Notebook: a 72-residue minibinder against a DUF1877 domain protein from Nocardia

The target is a DUF1877 domain-containing protein from Nocardia; the stretch modelled here may be one domain of it. The binder is a small helical protein. Every structure and every verdict on binding below is computed, and nothing has been measured in a laboratory.

Target sequence: MDELVTFRESQFINFRDYEFDSGAHHLYRWIVIKTYDLAGAISDDKAIIAGVIGSVEYRDDYVGGGVDPNGNVHGPYWLTSISPACYLPRDGSTFRRVLDEWLGMGGVIPSGLRSVIDEALRPLYDPSISCYELPRLSESAINDYADIHSKYHEFLFISRNEKKAVLLVASDD

Starting design: MTLKEAFAIVAKKIKEDPRITGSPKRLVIMVLMLAKKKGVKTTAEEFMAESEKYIGPKDTKEQEEIIRRKIQ

Computed backbone of the complex, before any changes:
């Protein structure tokens, strides 16, 4: 039952599409942002997270096979190893710190790329938004495709004011 | 499906799809994934030889450990 959440759109930010100055590098980094509309009914965060986990669009290997309705993986993890309890509540400063550190790894971010990232992320900095992190799961949860992910950062945001859930993955090869 | 065909399919997808970063590691892993899905039989040596055509010998060598681990 996924009537609580409805997939709306996906945005892919490929750092390789931008020209980096001498001494800086894209490092094959990327950000995927999936936005879900929330039903008007009141529900707890765990129910919303369960709806996102149950969505077809969650079944994405983030390698290049894309979304597979019959898939059994989510990024570096076996889908069966993920439950709403795996998403740990975080304050917004944790998200900003993790992302800023990750963005700084390759030197100066080109202004065009910075603008796209800032526009995509600005709504997520609102302190009224609930923020959850999917931390690195146990070794038994790690699937055959995990070798590609050098740094893998995943956050789920719930905005009841905007009636949206936002699944953000920031990773590199 | 042959190993050569698997490499060609993946290389084309990487070139044409802006949602794929195209690193040497990603190409190797995508080919390994497709080969497993399609039951392609190969040796690590055959795989590496074909890989060199797409990403060169240096990058192929850097991926040798994962290639050997995934190809028994």
């Amino acid at each position: 039952m996924d009537e609580l959440v409805t997939f709306r759109e996906s945005q892919f930010i490929n750092f390789r599409d931008y020209e980096f100055d001498s001494g800086a590098h894209h490092l094959y980094r990327w950000i995927v942002i999936k936005t879900y509309d929330l039903a008007g009914a009141i529900s707890d965060d765990k129910a919303i997270i369960a709806g996102v986990i149950g969505s077809v669009e969650y079944r994405d290997d983030y390698v290049g096979g894309g979304v597979d309705p019959n898939g059994n993986v989510h990024g570096p993890y076996w889908l069966t190893s993920i439950s709403p309890a795996c998403y740990l509540p975080r304050d917004g400063s944790t998200f900003r710190r993790v992302l800023d550190e990750w963005l700084g790894m390759g030197g100066v971010i080109p202004s065009g790329l910075r603008s796209v990232i800032d526009e995509a992320l600005r709504p997520l900095y609102d302190p009224s938004i609930s923020c959850y992190e999917l931390p690195r799961l146990s070794e038994s949860a790690i699937n055959d495709y995990a070798d590609i992910h050098s740094k893998y950062h995943e956050f789920l945001f719930i905005s009841r004011n905007e009636k949206k859930a936002v699944l953000l993955v920031a990773s590199d090869d | 499906m042959t190993l050569k065909e698997a490499f060609a399919i993946v290389a084309k997808k990487i070139k044409e799809d802006p949602r794929i970063t195209g690193s040497p590691k990603r190409l190797v892993i995508m080919v390994l994934m497709l080969a497993k899905k399609k039951g392609v039989k190969t040796t690590a040596e055959e795989f590496m030889a074909e890989s060199e055509k797409y990403i060169g010998p240096k990058d192929t060598k850097e991926q040798e450990e994962i290639i050997r681990r995934k190809i028994q």

In the model, the starting design touches the target mainly through helix 2, the loop before it and the end of helix 4. In the loop, the backbone of the binder's P18 hydrogen-bonds to the target's N14, and R19 lies against F12. T21 bonds to R16 through its backbone and to D173 through its side chain, while resting on Y28, W30 and D173. S23 also bonds to D173. On helix 2, K25 reaches S150 and the backbone of D147. R26 forms a salt bridge with D173 and bonds to the backbone of Y62 and V63. Further along, I29 covers D147 and I148, M30 covers V63 and G64, M33 covers V63 and Y145, and K36 pairs with D144. Helix 1 contributes K13, which bonds to the backbone of G64. Helix 4 contributes I66 and R69 at D147, and K70 at the backbone of D144. The target surface is thus a mix of acidic residues (D144, D147, D173), exposed backbone and nonpolar or aromatic patches. In each round, mutations are made to the parent, meaning the best design so far.

Round 1. The mutations are I14T + K70H, on helices 1 and 4. Together they are predicted to be advantageous, and the double mutant becomes the parent. Position 14 has no steady contact with the target before or after. At position 70, lysine's bond to the backbone of the target's D144 is kept by histidine, which also lies against Y145. A flat aromatic ring suits a tyrosine neighbor, which may help, but the pair was changed together and neither mutation can be credited alone.

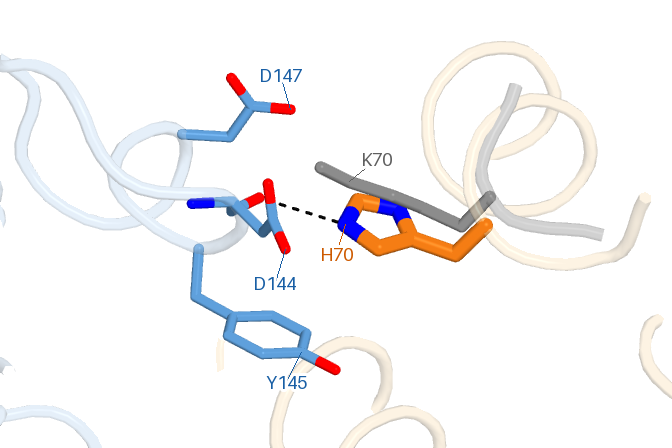
Close-up of K70H near the target's D144, Y145 and D147, with the old side chain gray, the new one orange and the target's residues blue. Each close-up shows one of several predicted models, with close polar atoms joined by dashes; a bond that most other predictions lack is treated as absent in the text.

Round 2. The mutation is I29P, in the middle of helix 2. It is predicted to be severely damaging, and the parent stays. In the parent, I29 rests on the target's Y145, D147 and I148. With proline there, the prediction no longer settles on a reliable placement for the binder. The likely reason is that proline disrupts helices, and this helix carries much of the interface.

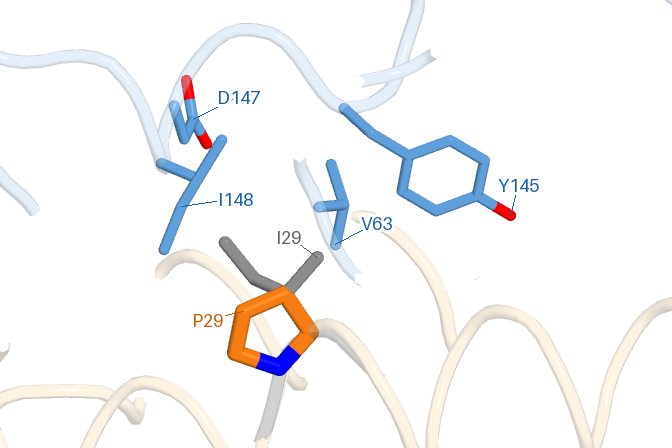
Close-up of I29P, with the variant laid onto the earlier design's pose, near the target's V63, Y145, D147 and I148.

Round 3. The mutation is H70K, which restores the starting residue on helix 4 while leaving T14 in place. It is predicted to be neutral, with the modelled interaction about as strong as before, so the parent keeps H70. Lysine still bonds to the backbone of the target's D144 but gives up the contact with Y145, and nearby I66 no longer rests on D147. The shared backbone bond may be what matters most here. This result also leaves the source of round 1's gain unclear.

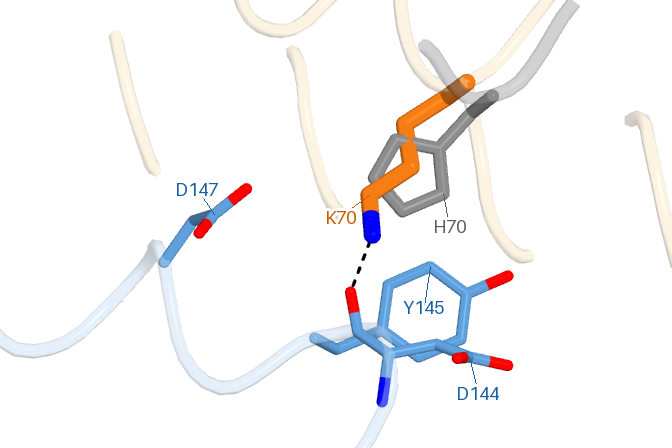
Close-up of H70K near the target's D144, Y145 and D147.

Round 4. The mutations are T21N + R26K, in the loop and at the start of helix 2. The pair is predicted to be badly damaging, and the parent is unchanged. N21 loses the side-chain bond to the target's D173 and the contacts with Y28 and W30; its backbone now bonds to N14 instead of R16. K26 keeps the salt bridge with D173 but loses the bonds to the backbone of Y62 and V63. Lysine matches arginine's charge but has fewer hydrogen-bonding groups, which may be part of the cost. The two effects cannot be separated.

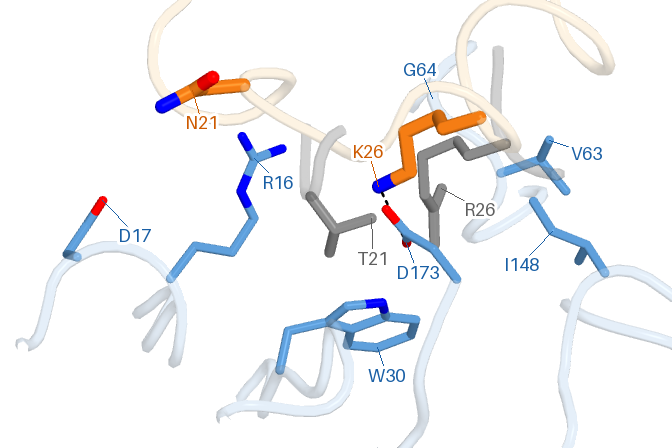
Close-up of T21N and R26K near the target's R16, W30, V63, I148 and D173.

Round 5. The mutations are P18V + G22V, both in the loop before helix 2. The modelled interaction gets much weaker, and the parent carries on. V18 loses the backbone bond to the target's N14 and makes only marginal contact there. V22 gains a backbone bond to R16, yet neighboring T21 loses its own bond to R16, its contact with W30 and its bond to D173. Bulkier side chains may have shifted this tight loop, though the contacts don't show which valine is responsible.

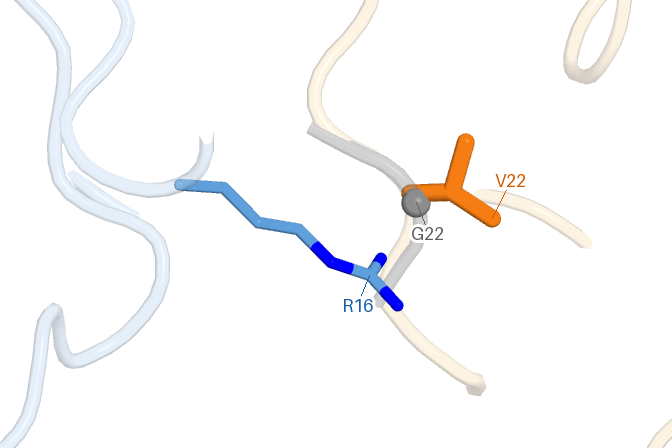
Close-up of G22V near the target's R16.

Round 6. The mutations are S23T + L32Q + R69G + H70K, spread over the loop, helix 2 and helix 4. The set is predicted to be severely damaging, and the parent remains. No dependable placement emerges, so there are no new contacts to read. In the parent, S23 bonds to the target's D173, R69 pairs with D147, and L32 has only a slight contact with Y145. R69G removes a positive charge facing an acidic residue, a plausible part of the loss. H70K was neutral alone, so the trouble probably lies in the other three.

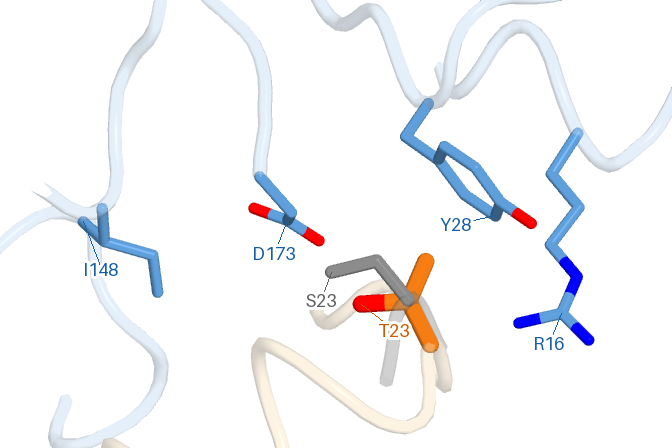
Close-up of S23T near the target's R16, Y28, I148 and D173.

Round 7. The mutations are P18I + R26F. Together they are predicted to be highly damaging, and the parent holds. In the parent, P18 offers its backbone to the target's N14, while R26 pairs with D173, bonds to the backbone of Y62 and V63, and covers V63 and I148. The variant has no trustworthy placement. Phenylalanine can cover nonpolar residues but cannot pair with an acid or make arginine's hydrogen bonds, which may explain much of the drop; P18I could also contribute.

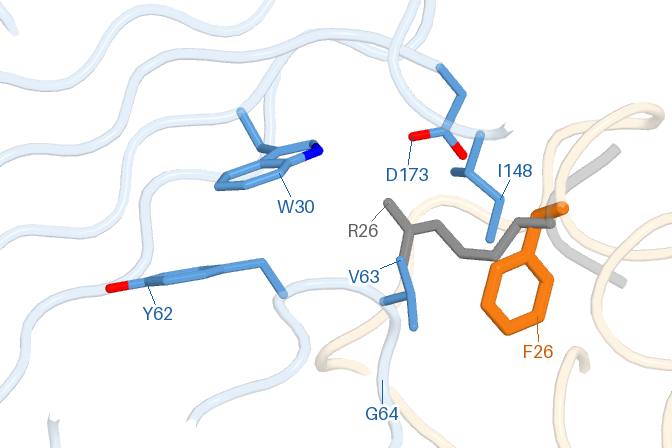
Close-up of R26F near the target's Y62, V63, I148 and D173.

Round 8. The mutations are P18M + R26E. This pair, too, is predicted to be sharply damaging, and the parent stays. E26 puts a negative charge close to the target's D173, where R26 had made a salt bridge, so repulsion is a likely factor. M18 makes only faint contact with F12 and loses the backbone bond to N14. Elsewhere, K13 loses its bond to the backbone of G64, T21 leaves Y28, and I29 trades D147 for V63. P18M may share the blame.

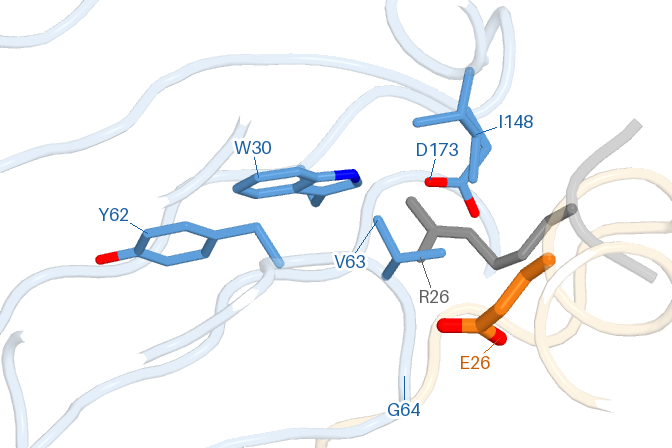
Close-up of R26E near the target's Y62, V63, I148 and D173.

Round 9. The mutations are R19A + S23K + L32I + M33S. The modelled interaction gets far weaker, and the parent is kept. The binder now sits in a different pose, so contacts cannot be compared one for one. R19 had covered the target's F12, but A19 rests on D68. K23 bonds to the backbone of G65 rather than to D173. I32 has a slight contact with I148. S33 bonds to the backbone of D144, A146 and D147, but no longer covers V63 as methionine did. Losing nonpolar cover at position 33 may hurt; the four changes cannot be told apart.

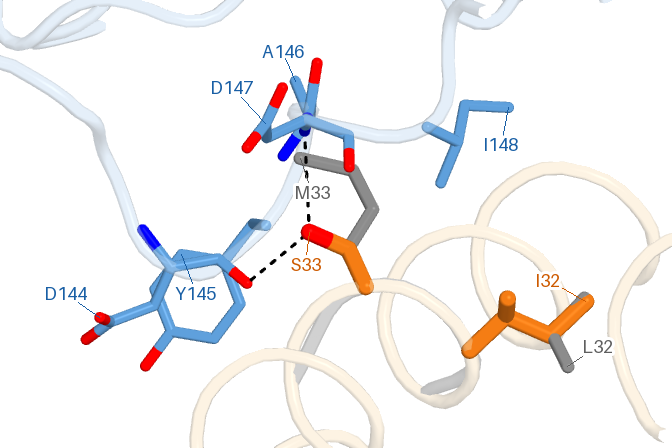
Close-up of L32I and M33S near the target's D144, Y145, A146, D147 and I148, with the old binder laid onto the new pose.

Round 10. The mutations are P24Q + M33L, both on helix 2. They are predicted to be very damaging as a pair, and the parent does not change. P24 had rested on the target's Y28, and M33 on V63 and Y145; the variant has no reliable placement. M33L swaps one nonpolar side chain for another, whereas P24Q puts a polar one where proline met an aromatic ring. The contacts don't settle which matters more.

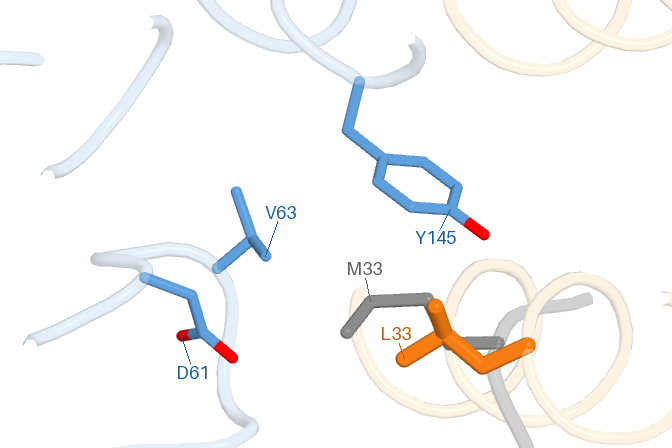
Close-up of M33L near the target's D61, V63 and Y145.

Round 11. The mutation is K13R, on helix 1. It is predicted to be tolerated, with no real change in strength, so the parent keeps K13. Both side chains bond to the backbone of the target's G64. Both are long and positively charged, which probably explains why they are interchangeable here.

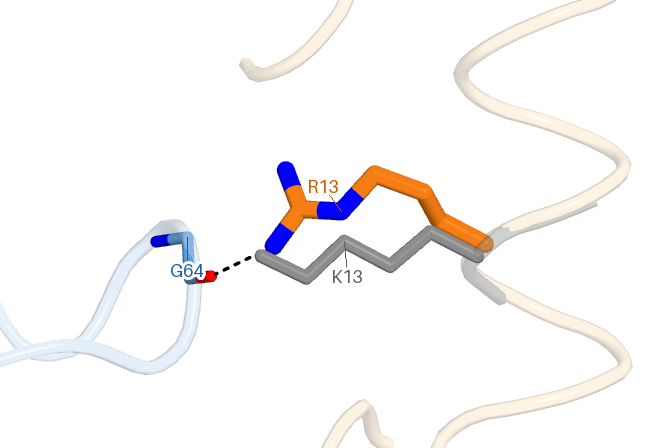
Close-up of K13R near the target's G64.

Round 12. The mutation is T21G, in the loop. It is predicted to be damaging, plainly though not drastically, and the parent stands. G21 keeps the backbone bond to the target's R16 but loses the side-chain bond to D173 and the contacts with Y28 and W30. The backbones of G22 and S23 gain bonds to D173, while K25 loses S150, and I29 and I66 both leave D147. Since this is a single change, the loss can be traced to position 21, most likely to the missing hydroxyl-bearing side chain.

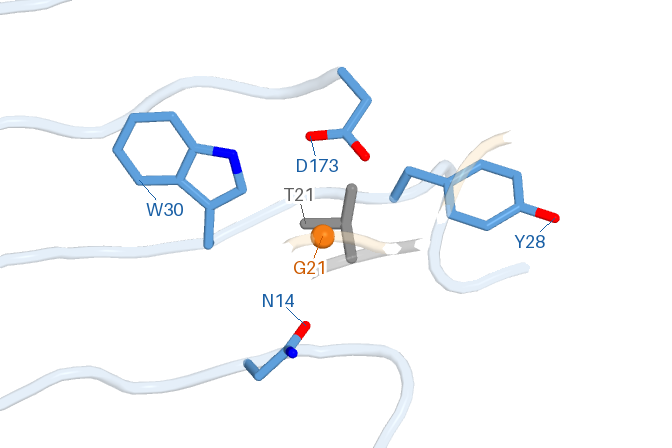
Close-up of T21G near the target's N14, Y28, W30 and D173.

Round 13. The mutations are R26F + R69L, on helices 2 and 4. The pair is predicted to be extremely damaging, and the parent remains. Each arginine pairs with an acid in the parent: R26 with the target's D173, R69 with D147. Both replacements are nonpolar and uncharged, and the binder has no dependable placement. Losing two positive charges against an acidic surface is a reasonable explanation, but the share of each is unknown.

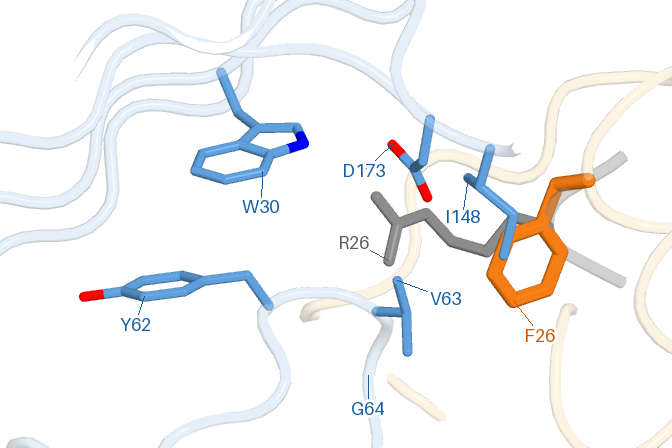
Close-up of R26F near the target's Y62, V63, I148 and D173.

Round 14. The mutations are S23V + R26Y. Together they are predicted to be gravely damaging, and the parent is retained. S23 and R26 both engage the target's D173 in the parent, one by a hydrogen bond and the other by a salt bridge. Valine can do neither, and tyrosine, though polar at its tip, lacks the positive charge. That probably weakens the hold on D173, but the model gives no reliable placement to confirm it.

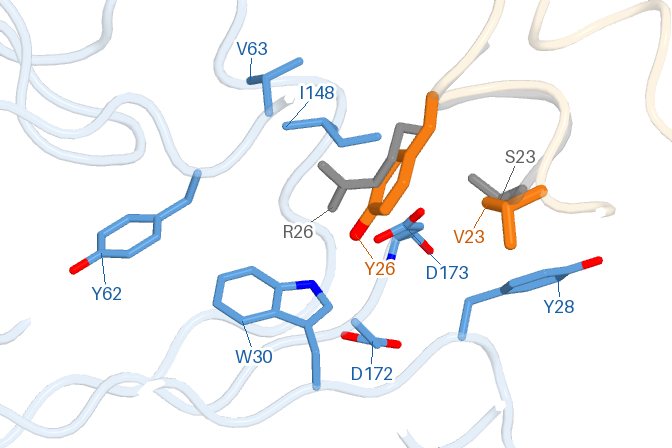
Close-up of S23V and R26Y, with the variant laid onto the earlier design's pose, near the target's Y28, Y62, V63, I148 and D173.

Round 15. The mutation is T21S, in the loop. It is predicted to be advantageous, and S21 joins the parent. Serine keeps the backbone bond to the target's R16, the side-chain bond to D173 and the contact with W30, while the contacts with Y28 and D173's surface drop away. The backbones of T14 and I20 now also bond to R16. Serine is threonine without a methyl group, so the smaller side chain may let the loop sit closer while keeping its hydroxyl.

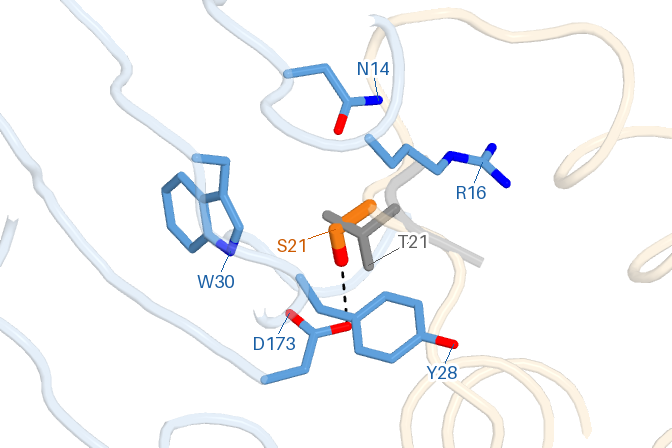
Close-up of T21S near the target's N14, R16, Y28, W30 and D173.

Round 16. The mutations are T14I + I29L + E65K + R69K, across helices 1, 2 and 4. The set is predicted to be advantageous, and all four enter the parent. I14, the starting residue restored, keeps the backbone bond to the target's R16. L29 still rests on I148 but leaves Y145 and D147. K69 keeps the salt bridge with D147, as its positive charge would suggest. Position 65 has no steady contact with the target in either form. The contacts don't explain the gain, and no single mutation can claim it.

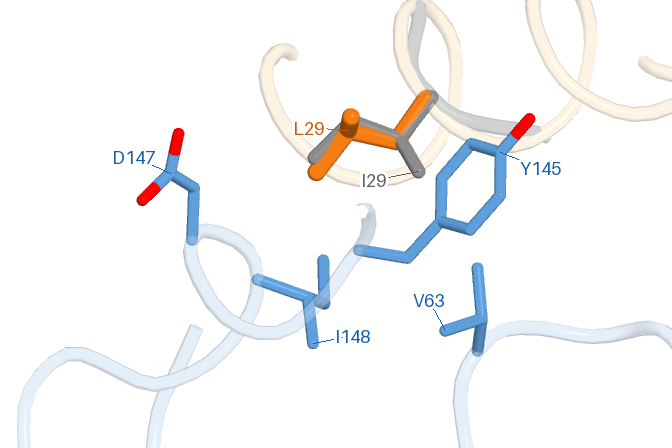
Close-up of I29L near the target's V63, Y145, D147 and I148.

The overall best is the round 16 design. It differs from the start by T21S, I29L, E65K, R69K and K70H, and its modelled interaction is far stronger than the starting design's.

Final design: MTLKEAFAIVAKKIKEDPRISGSPKRLVLMVLMLAKKKGVKTTAEEFMAESEKYIGPKDTKEQEKIIRKHIQ

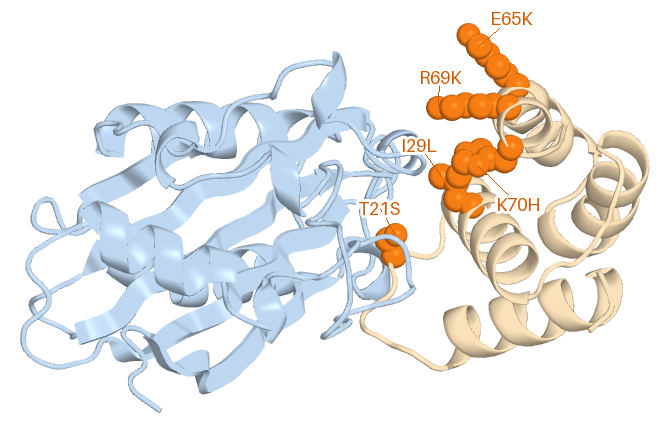
The whole final complex, with the target pale blue, the binder pale orange and the side chains that differ from the start shown as orange spheres.

What this target wants from a binder

The predictions favor a binder that meets the target's acids with positive charge or small hydroxyls, and its nonpolar patches with nonpolar side chains. Position 26 looks central. Arginine there pairs with the target's D173 and also bonds to the backbone of Y62 and V63. Lysine, glutamate, phenylalanine and tyrosine all appear in much weaker designs, though always beside another mutation, so keeping arginine is a strong hint rather than proof.

Position 21 gives the clearest lesson, because two changes were made alone: serine is favored over threonine, and glycine is worse than threonine. A small side chain with a hydroxyl fits both results. Asparagine fares badly, but only alongside R26K. At position 23, serine bonds to D173, and threonine, lysine and valine all occur in failing combinations. P18, G22 and P24 are also best left alone, with the same doubt about shared blame.

On helix 2, position 29 needs a residue that suits a helix. Proline alone is severely damaging, while leucine is accepted within a favorable set. M33 covers V63 and Y145, and designs with serine or leucine there do poorly, again in company. At position 69, arginine and lysine both pair with D147, whereas glycine and leucine appear only in damaging sets. Position 13 accepts lysine or arginine, and position 70 accepts lysine or histidine with little difference.

What to avoid, then, is a negative charge near D173, proline within helix 2, and the loss of positive charge facing D147 or D173. These are leanings of a model, and only an experiment can show whether the final design binds.